The target is a DUF559 domain-containing protein from the Parcubacteria group. Its site is a patch of helix and loop where lysines and arginines surround a few hydrophobic side chains. The binder is an antibody Fv, and numbering runs sequentially along each chain shown. All structures and binding effects described here are computed, not measured.

Target: MTDLYNKKEYTFIRRKLRKETPKGEQILWQKLRRKTLGCKFRRQYGIGKYVVDFYCQELRLAIEVDGITHEDKADYEKERNQFLKCKNIKVLHFRSEEIFYNLDNLVEGLYNLCEELKTKL

Starting design: VH: EVQLVQSGAEVKKPGASVKVSCKASGYTFTDYEMYWVRQAPGQGLEWIGEIEPESGETNFNEKFKSRATLTVDTSTSTAYLELSSLRSEDTAVYYCARDGLYDYWGQGTLVTVSS VL: DIQMTQSPSSLSASVGDRVTITCKASQNILDFLAWFQQKPGKAPKGLIYSADKLESGVPSRFSGSGSGTDFTLTISSLQPEDFATYYCQQQLSWPFTFGQGTKVEIK

Computed backbone of the complex, before any changes:
Amino acid sequence: MTDLYNKKEYTFIRRKLRKETPKGEQILWQKLRRKTLGCKFRRQYGIGKYVVDFYCQELRLAIEVDGITHEDKADYEKERNQFLKCKNIKVLHFRSEEIFYNLDNLVEGLYNLCEELKTKL
Amino acid sequence: EVQLVQSGAEVKKPGASVKVSCKASGYTFTDYEMYWVRQAPGQGLEWIGEIEPESGETNFNEKFKSRATLTVDTSTSTAYLELSSLRSEDTAVYYCARDGLYDYWGQGTLVTVSS
Amino acid sequence: DIQMTQSPSSLSASVGDRVTITCKASQNILDFLAWFQQKPGKAPKGLIYSADKLESGVPSRFSGSGSGTDFTLTISSLQPEDFATYYCQQQLSWPFTFGQGTKVEIK
């Protein structure tokens, strides 16, 4: 089960991304950490050859901030999304602007989604 | 119930190192980050840094980054702060605290640095 | 680093008084603000998280308010056990800096 997720060879990439964390990603992490939503999120988590910004293994829920930062790599993004979908991983996308200006509603929506997903386990 | 039990007081000479332990119980150790704070006599609180116990990733106050090391031993649910090249101004009570919705602190460890 | 400035640095008050302590951040920290109480010789104790949310077991006479850069801790009717030093801490951005503290003393 662990050979798909968080592989050792991707640890270097995840640590580099953490050090370059955008403000929106940092803001959202402060609301996700500490099991604030009732489940554990990990940041910069490896799934196969891809890294997602946040991942909850219990709920198979990935969260991405500013996917647009890879706009010039449309084929890469499409392949990545298909891979995650094939692994039955639900992916949410947020823009940094939404996080900064609408954080309370975003967090409330995430909480409700997490509670809903728990009841369907 | 959540408990953080720290190692005992230390007396060190300038230039030495100290390693303070913080043993956690009453919760899943890898679910929550651990952070460290110090308080010099008669002074306020100063955040040192934090560690994510599952990954080992750390974030530091730049003031301490060159001299401080944070580690964990997940098999014993214990966090460690090591501070090297001690000076008299490092004399303080050092606290560990679990980073979560609800606040849990260790009892504090007095480190005295004197010649 | 985000600087946290508390006012006042100390105050004297009587049991039953309404006490107000302010905390100002050097930049917008949204609601990522916590308040702590510390009595001599003891570890700090969390009172308020997310600017206005009471930690478990904290008496309802404590309340927090504010967002952005300006925050307030209020004790509606000071009790003998409330004579302590109070700290704010921003929790948005590393390093998670503390204010200088406000000492509440018996008049």
């Amino acid at each position: 089960m662990t050979d798909l997720y968080n592989k050792k060879e991707y640890t270097f990439i995840r640590r580099k991304l953490r050090k370059e964390t955008p403000k929106g990603e940092q803001i959202l992490w402060q609301k996700l950490r500490r099991k604030t939503l009732g489940c554990k999120f990990r940041r910069q988590y490896g799934i196969g050859k891809y890294v997602v910004d946040f991942y909850c293994q219990e709920l198979r829920l990935a969260i991405e901030v500013d996917g647009i930062t890879h706009e010039d790599k449309a084929d890469y993004e499409k392949e990545r999304n298909q891979f995650l979908k094939c692994k039955n991983i639900k992916v949410l996308h947020f823009r940094s602007e939404e996080i900064f200006y609408n954080l309370d509603n975003l967090v409330e929506g995430l909480y409700n989604l997490c509670e809903e997903l728990k009841t369907k386990l | 119930e959540v408990q953080l039990v720290q190692s005992g007081a230390e007396v060190k000479k300038p230039g030495a190192s100290v390693k303070v332990s913080c043993k956690a119980s009453g919760y899943t150790f890898t679910d929550y980050e651990m952070y460290w704070v110090r308080q010099a006599p008669g002074q306020g609180l100063e955040w040192i840094g934090e560690i994510e116990p599952e990954s080992g990733e750390t974030n530091f106050n730049e003031k301490f980054k060159s001299r401080a090391t944070l580690t964990v031993d997940t098999s014993t649910s214990t966090a460690y702060l090591e501070l090297s090249s001690l000076r008299s101004e490092d004399t303080a009570v050092y606290y560990c605290a679990r980073d979560g919705l609800y606040d849990y602190w260790g009892q504090g460890t007095l480190v005295t640095v004197s010649s | 680093d985000i600087q946290m400035t508390q006012s006042p640095s100390s105050l004297s008050a009587s049991v039953g008084d309404r006490v107000t302590i302010t905390c100002k951040a050097s930049q917008n920290i949204l609601d990522f603000l916590a308040w702590f109480q510390q009595k001599p010789g003891k570890a700090p104790k969390g009172l308020i998280y997310s600017a206005d949310k009471l930690e478990s077991g904290v008496p309802s006479r404590f309340s927090g308010s504010g967002s952005g850069t300006d925050f307030t801790l209020t004790i509606s009717s000071l009790q003998p056990e409330d004579f302590a030093t109070y700290y704010c801490q921003q929790q948005l951005s590393w390093p998670f800096t503390f204010g200088q503290g406000t000492k509440v003393e018996i008049k």

At the start, acidic heavy-chain residues face the target's R33, R34, K35, K40 and R42, while the light-chain loops cover its Q26, I27, Q30 and K31.

Trial 1 makes the light-chain substitution W94->N, and predicted affinity falls. In CDR-L3, the tryptophan lies against the target's Q26, W29 and R43. With asparagine, the complex cannot be modelled reliably, probably because a small polar group cannot replace that broad surface.

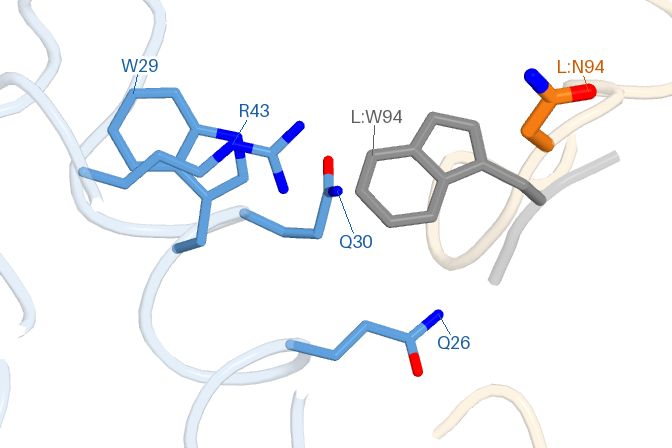
Light-chain W94->N with target Q26, W29, Q30 and R43; close-ups show old side chains in gray, new ones in orange and target residues in blue. The close-ups each come from a single predicted structure, whose polar contacts are dashed; the discussion ignores those that don't recur across predictions.

In trial 2, light-chain D52->T leaves predicted affinity about level. Neither residue keeps a steady contact from this CDR-L2 position. A salt bridge appears elsewhere, between heavy-chain E57 and target R43, without evident benefit.

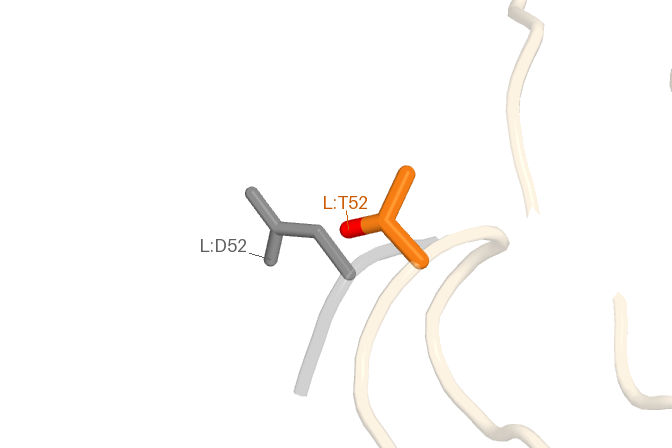
Light-chain D52->T, with no target residue near enough to draw.

Trial 3 pairs heavy-chain E50->W with light-chain F32->R and is computed to be unfavorable. E50 in CDR-H2 forms a salt bridge with target R33, and F32 in CDR-L1 rests against target I27, Q30 and K31. The variant has no dependable pose. Either the lost charge pair or an arginine beside a lysine could be responsible.

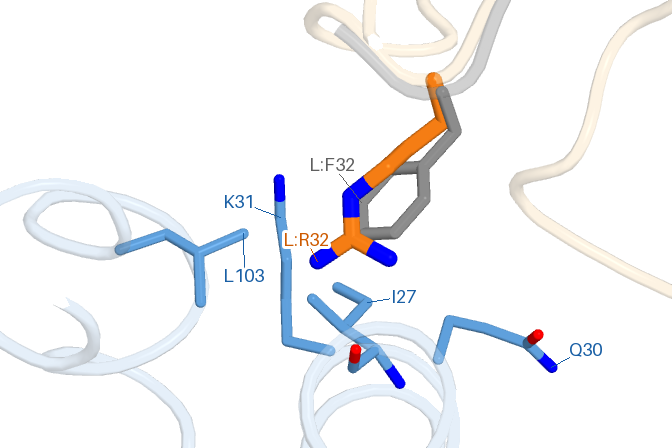
Light-chain F32->R, overlaid on the earlier pose, with target I27, Q30, K31 and L103.

Trial 4, heavy-chain E33->W with light-chain D31->Y, scores below the working design. The two acids, in CDR-H1 and CDR-L1, pair with target R33 and K31 respectively. Aromatic rings can form neither salt bridge, and the binder's placement becomes uncertain, though neither substitution can be singled out.

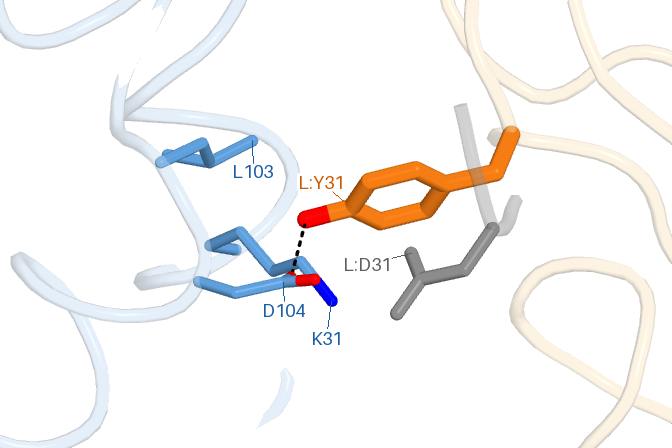
Light-chain D31->Y with target K31, L103 and D104.

Heavy-chain D99->S, in trial 5, is predicted to boost binding and enters the working design. The CDR-H3 aspartate forms salt bridges with target R33 and R34, whereas serine only lies against R34. Elsewhere, heavy-chain E57 pairs with target R43, and light-chain S93 hydrogen-bonds to target Q26. These contacts do not clearly explain why giving up the charge helps.

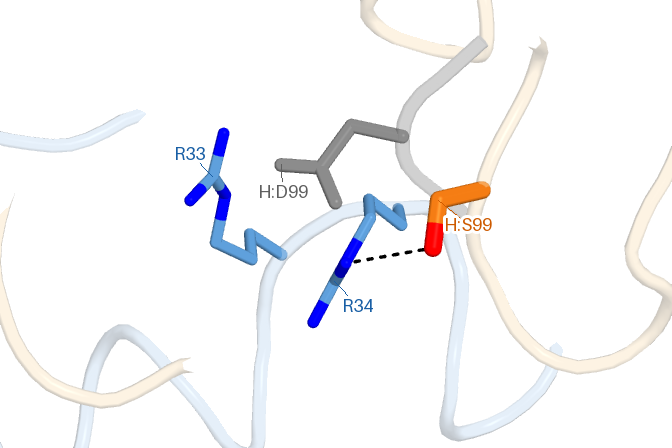
Heavy-chain D99->S with target R33 and R34.

Trial 6 combines heavy-chain E50->M and S99->A, and predicted affinity falls sharply. Methionine cannot keep the salt bridge to target R33, and alanine removes the hydroxyl beside target R34. No reliable pose emerges. As in trial 3, E50 is replaced alongside another residue, so its role remains a suspicion.

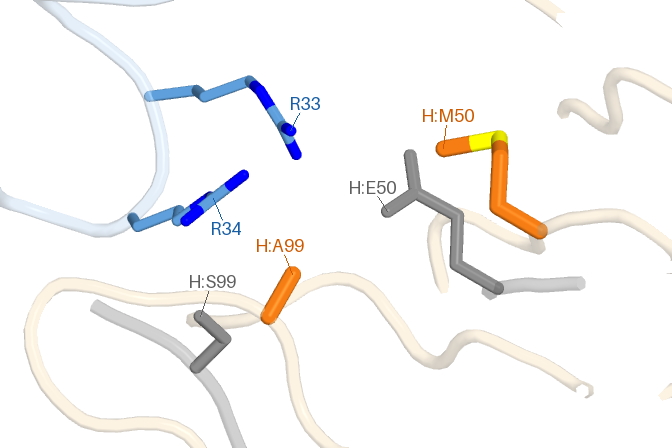
Heavy-chain S99->A and E50->M with target R33 and R34.

With heavy-chain E33->F and L101->A in trial 7, predicted affinity rises sharply, and both are carried forward. Phenylalanine trades the salt bridge to target R33 for contact with W29 and R33, plausibly because a ring suits both an indole and the flat face of an arginine. In CDR-H3, L101 has no steady contact, but A101 makes a backbone-to-backbone hydrogen bond with target R34.

That arginine also gains a hydrogen bond from the heavy-chain G100 backbone, a salt bridge from heavy-chain D103 and contact with light-chain Q91. Some CDR-H1 packing and the light-chain S93 hydrogen bond are lost. The credit belongs to the pair, since neither substitution is tested alone.

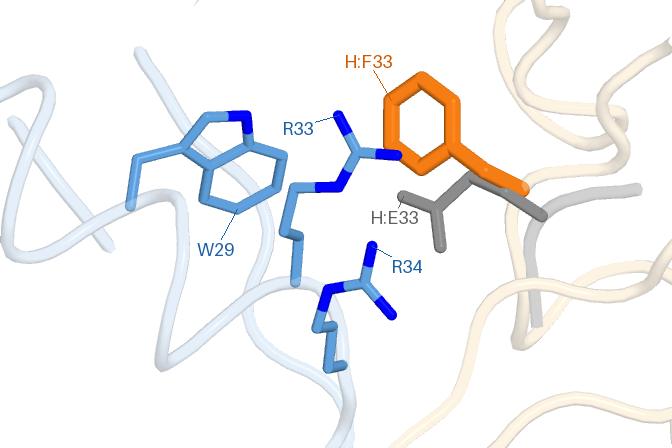
Heavy-chain E33->F with target W29, R33 and R34.

Trial 8 tests light-chain N28->I, which is predicted to be harmless but no help. The CDR-L1 asparagine only grazes target E20, T21 and F100, and isoleucine finds no steady partner. This position seems too peripheral for a hydrophobic group to matter.

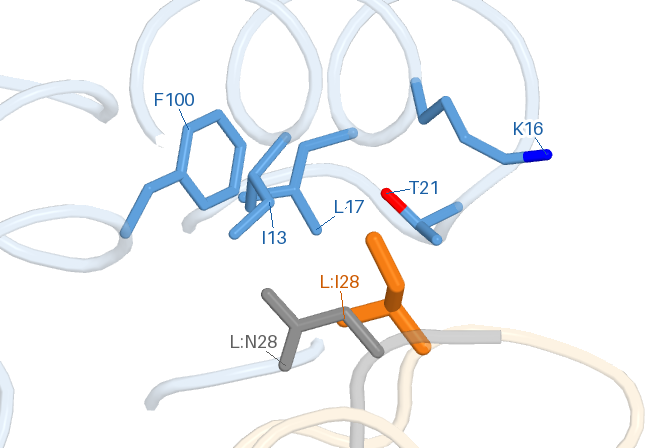
Light-chain N28->I with target I13, K16, L17, T21 and F100.

In trial 9, heavy-chain G100->A and light-chain L30->Y are together predicted to diminish binding. Tyrosine touches target I27 and F100, just as leucine does. Alanine, however, loses glycine's backbone hydrogen bond to target R34. The heavy-chain D103 salt bridge to R34 also disappears, along with some CDR-L3 packing. The added methyl may disturb CDR-H3, or the larger ring may shift the light chain.

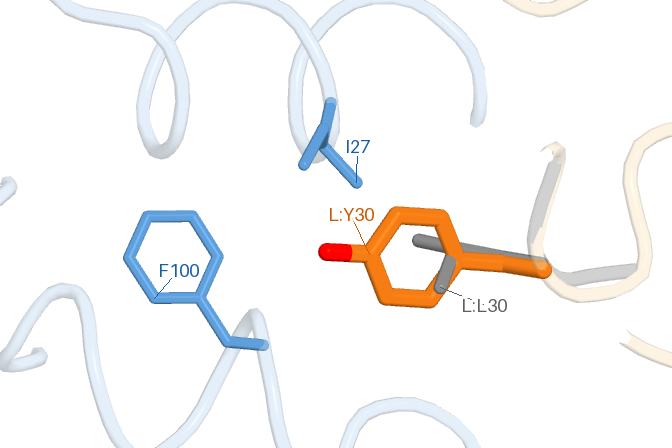
Light-chain L30->Y with target I27 and F100, the old binder overlaid on the new pose.

Trial 10, heavy-chain E50->T, scores far below the working design. Threonine is short and neutral, so it cannot reproduce the salt bridge to target R33, and the pose becomes unreliable. This single substitution supports the inference that losing E50 also contributes to the outcomes of trials 3 and 6.

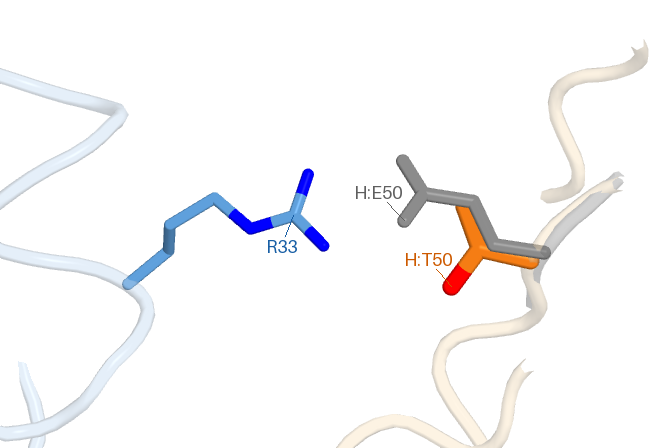
Heavy-chain E50->T, overlaid on the earlier pose, with target R33.

Trial 11 joins heavy-chain S99->D to light-chain E55->A and is computed to be favorable, so the working design takes both. Serine by now hydrogen-bonds to target R34, and the restored aspartate instead forms salt bridges with R33 and R34. Light-chain Q91 gains a backbone hydrogen bond to R34. Meanwhile, heavy-chain G100 and D103 lose their bonds to R34, and light-chain F96 leaves R33. Light-chain position 55, in CDR-L2, has no steady contact either way.

Why might aspartate suit this design when serine is preferred in trial 5? With heavy-chain E33 gone, the region is less acidic and may accommodate the charge better. A contribution from E55->A cannot be excluded.

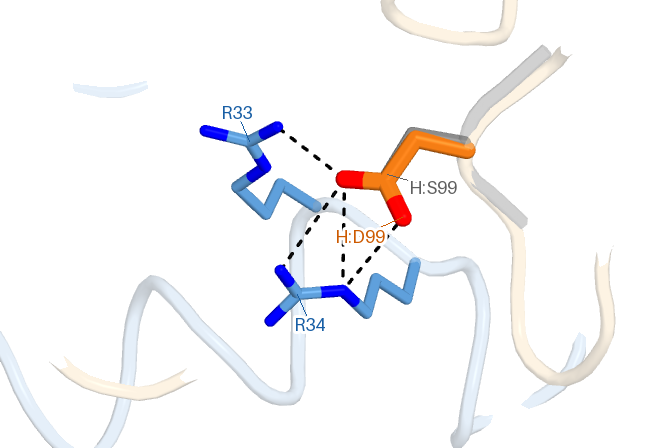
Heavy-chain S99->D with target R33 and R34.

Heavy-chain A101->V and light-chain L30->I, in trial 12, score level with the working design and are not kept. Valine preserves the backbone bond to target R34 and also touches T36. Isoleucine retains target I27 and F100 and adds L103. Extra contacts need not raise predicted affinity.

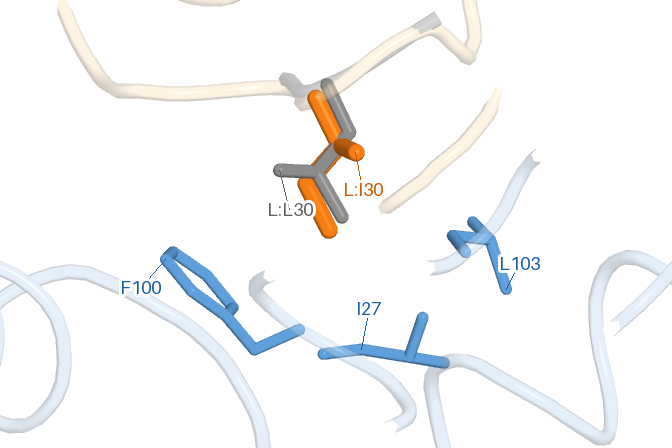
Light-chain L30->I with target I27, F100 and L103.

In trial 13, heavy-chain E52->D is computed to be neutral. The CDR-H2 glutamate forms a salt bridge with target K40, which the shorter aspartate scarcely reaches. Perhaps heavy-chain E54, also paired with K40, makes that bridge dispensable.

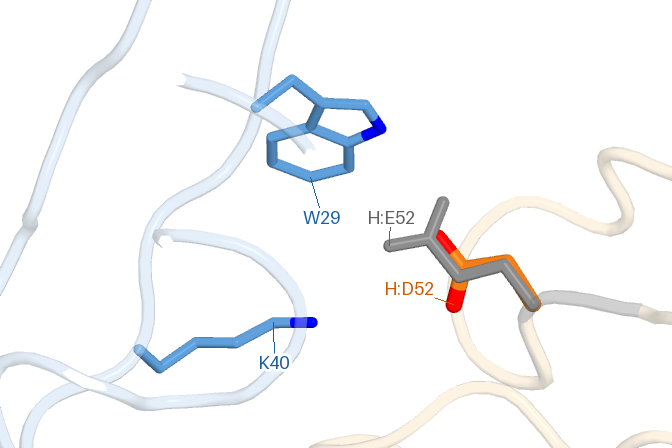
Heavy-chain E52->D with target W29 and K40.

Trial 14 introduces heavy-chain Y32->R with light-chain N28->S, a combination predicted to be harmful. The CDR-H1 tyrosine lies against target K35, and arginine keeps that contact but brings like charges together. Serine loses asparagine's faint contact with target F100, as does neighboring light-chain L30 its packing there. Since position 28 tolerates isoleucine, repulsion is the likelier cause, though it is not isolated.

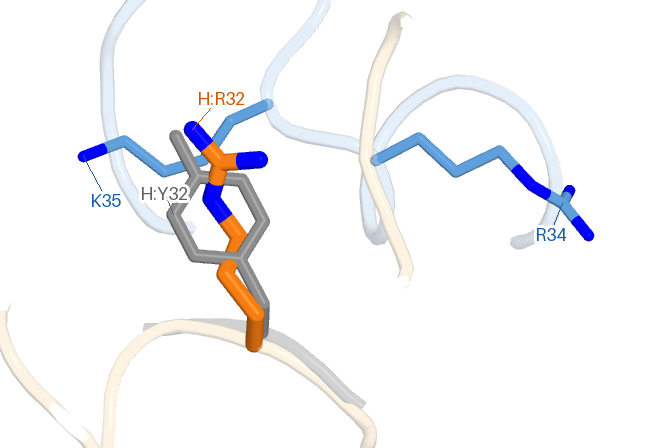
Heavy-chain Y32->R with target R34 and K35.

Predicted affinity holds steady in trial 15 with light-chain F96->I. The CDR-L3 phenylalanine touches target Q30, while isoleucine makes no lasting contact, suggesting that the ring contributes little.

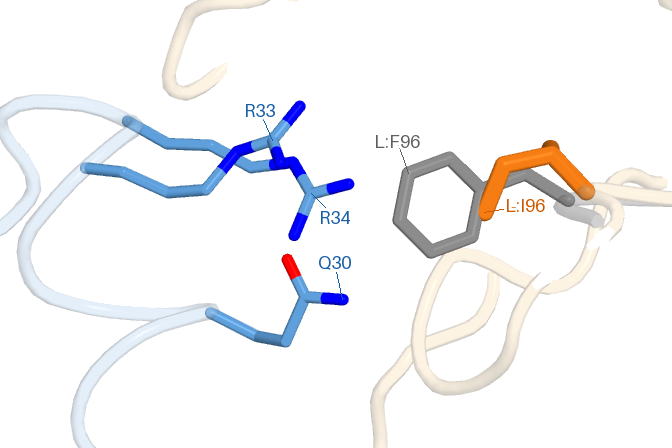
Light-chain F96->I with target Q30, R33 and R34.

Trial 16 combines light-chain S93->N with F96->I and scores about the same as the working design. In CDR-L3, serine only brushes target P22, whereas asparagine hydrogen-bonds to Q26. Isoleucine again loses target Q30. The new bond brings no evident gain, perhaps because it merely replaces bonds to water.

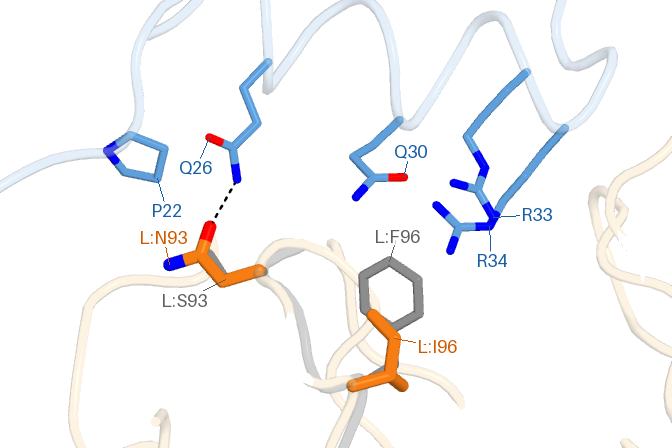
Light-chain S93->N and F96->I with target P22, Q26, Q30, R33 and R34.

Light-chain D31->F, in trial 17, is predicted to diminish binding. Aspartate pairs with target K31, despite lying near the like-charged D104. Phenylalanine touches K31, L103 and D104, and light-chain F96 regains target R33, but this packing apparently cannot replace the salt bridge. The tyrosine in trial 4 fits the same reading.

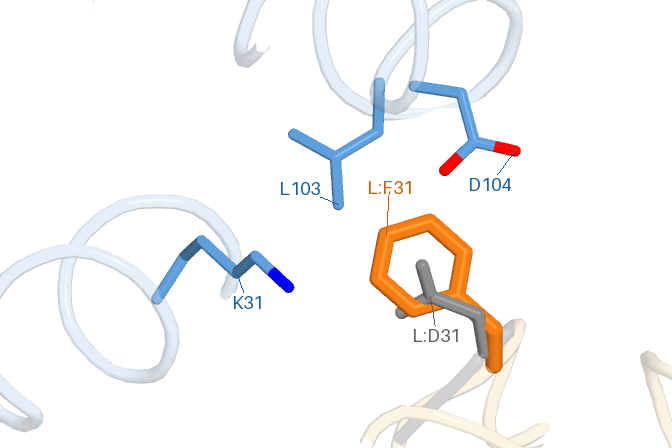
Light-chain D31->F with target K31, L103 and D104.

The best design is the one from trial 11, which scores far above the start and has a confidently predicted interface. It carries heavy-chain E33->F and L101->A and light-chain E55->A, with heavy-chain position 99 back at aspartate.

Final design: VH: EVQLVQSGAEVKKPGASVKVSCKASGYTFTDYFMYWVRQAPGQGLEWIGEIEPESGETNFNEKFKSRATLTVDTSTSTAYLELSSLRSEDTAVYYCARDGAYDYWGQGTLVTVSS VL: DIQMTQSPSSLSASVGDRVTITCKASQNILDFLAWFQQKPGKAPKGLIYSADKLASGVPSRFSGSGSGTDFTLTISSLQPEDFATYYCQQQLSWPFTFGQGTKVEIK

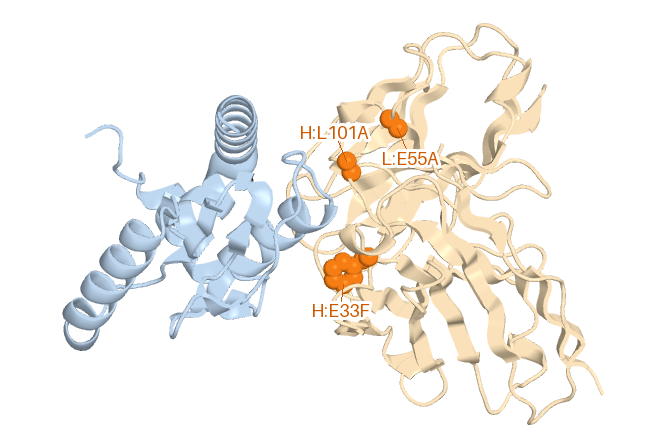
The final complex, with the target in pale blue, the binder in pale orange and side chains that differ from the start as orange spheres.

For this target, the predictions favor acids placed against particular basic residues, above all heavy-chain E50 at target R33 and also light-chain D31 at target K31. They favor heavy-chain F33 against target W29 and R33 together with a small aliphatic residue at heavy-chain 101, whose backbone binds target R34. In that setting, heavy-chain D99 engages both arginines, though its benefit is seen only alongside light-chain A55.

On the light chain, the favored design keeps the large aromatic W94 near target Q26, and has F32 and an aliphatic residue at 30 over target I27. Light-chain positions 28, 52, 93 and 96 tolerate the replacements tried. The predictions argue against neutralizing heavy-chain E50, placing a ring at light-chain 31 or making light-chain 94 small and polar. More tentatively, they discourage arginine beside target K31 or K35, and enlarging heavy-chain G100 together with light-chain L30.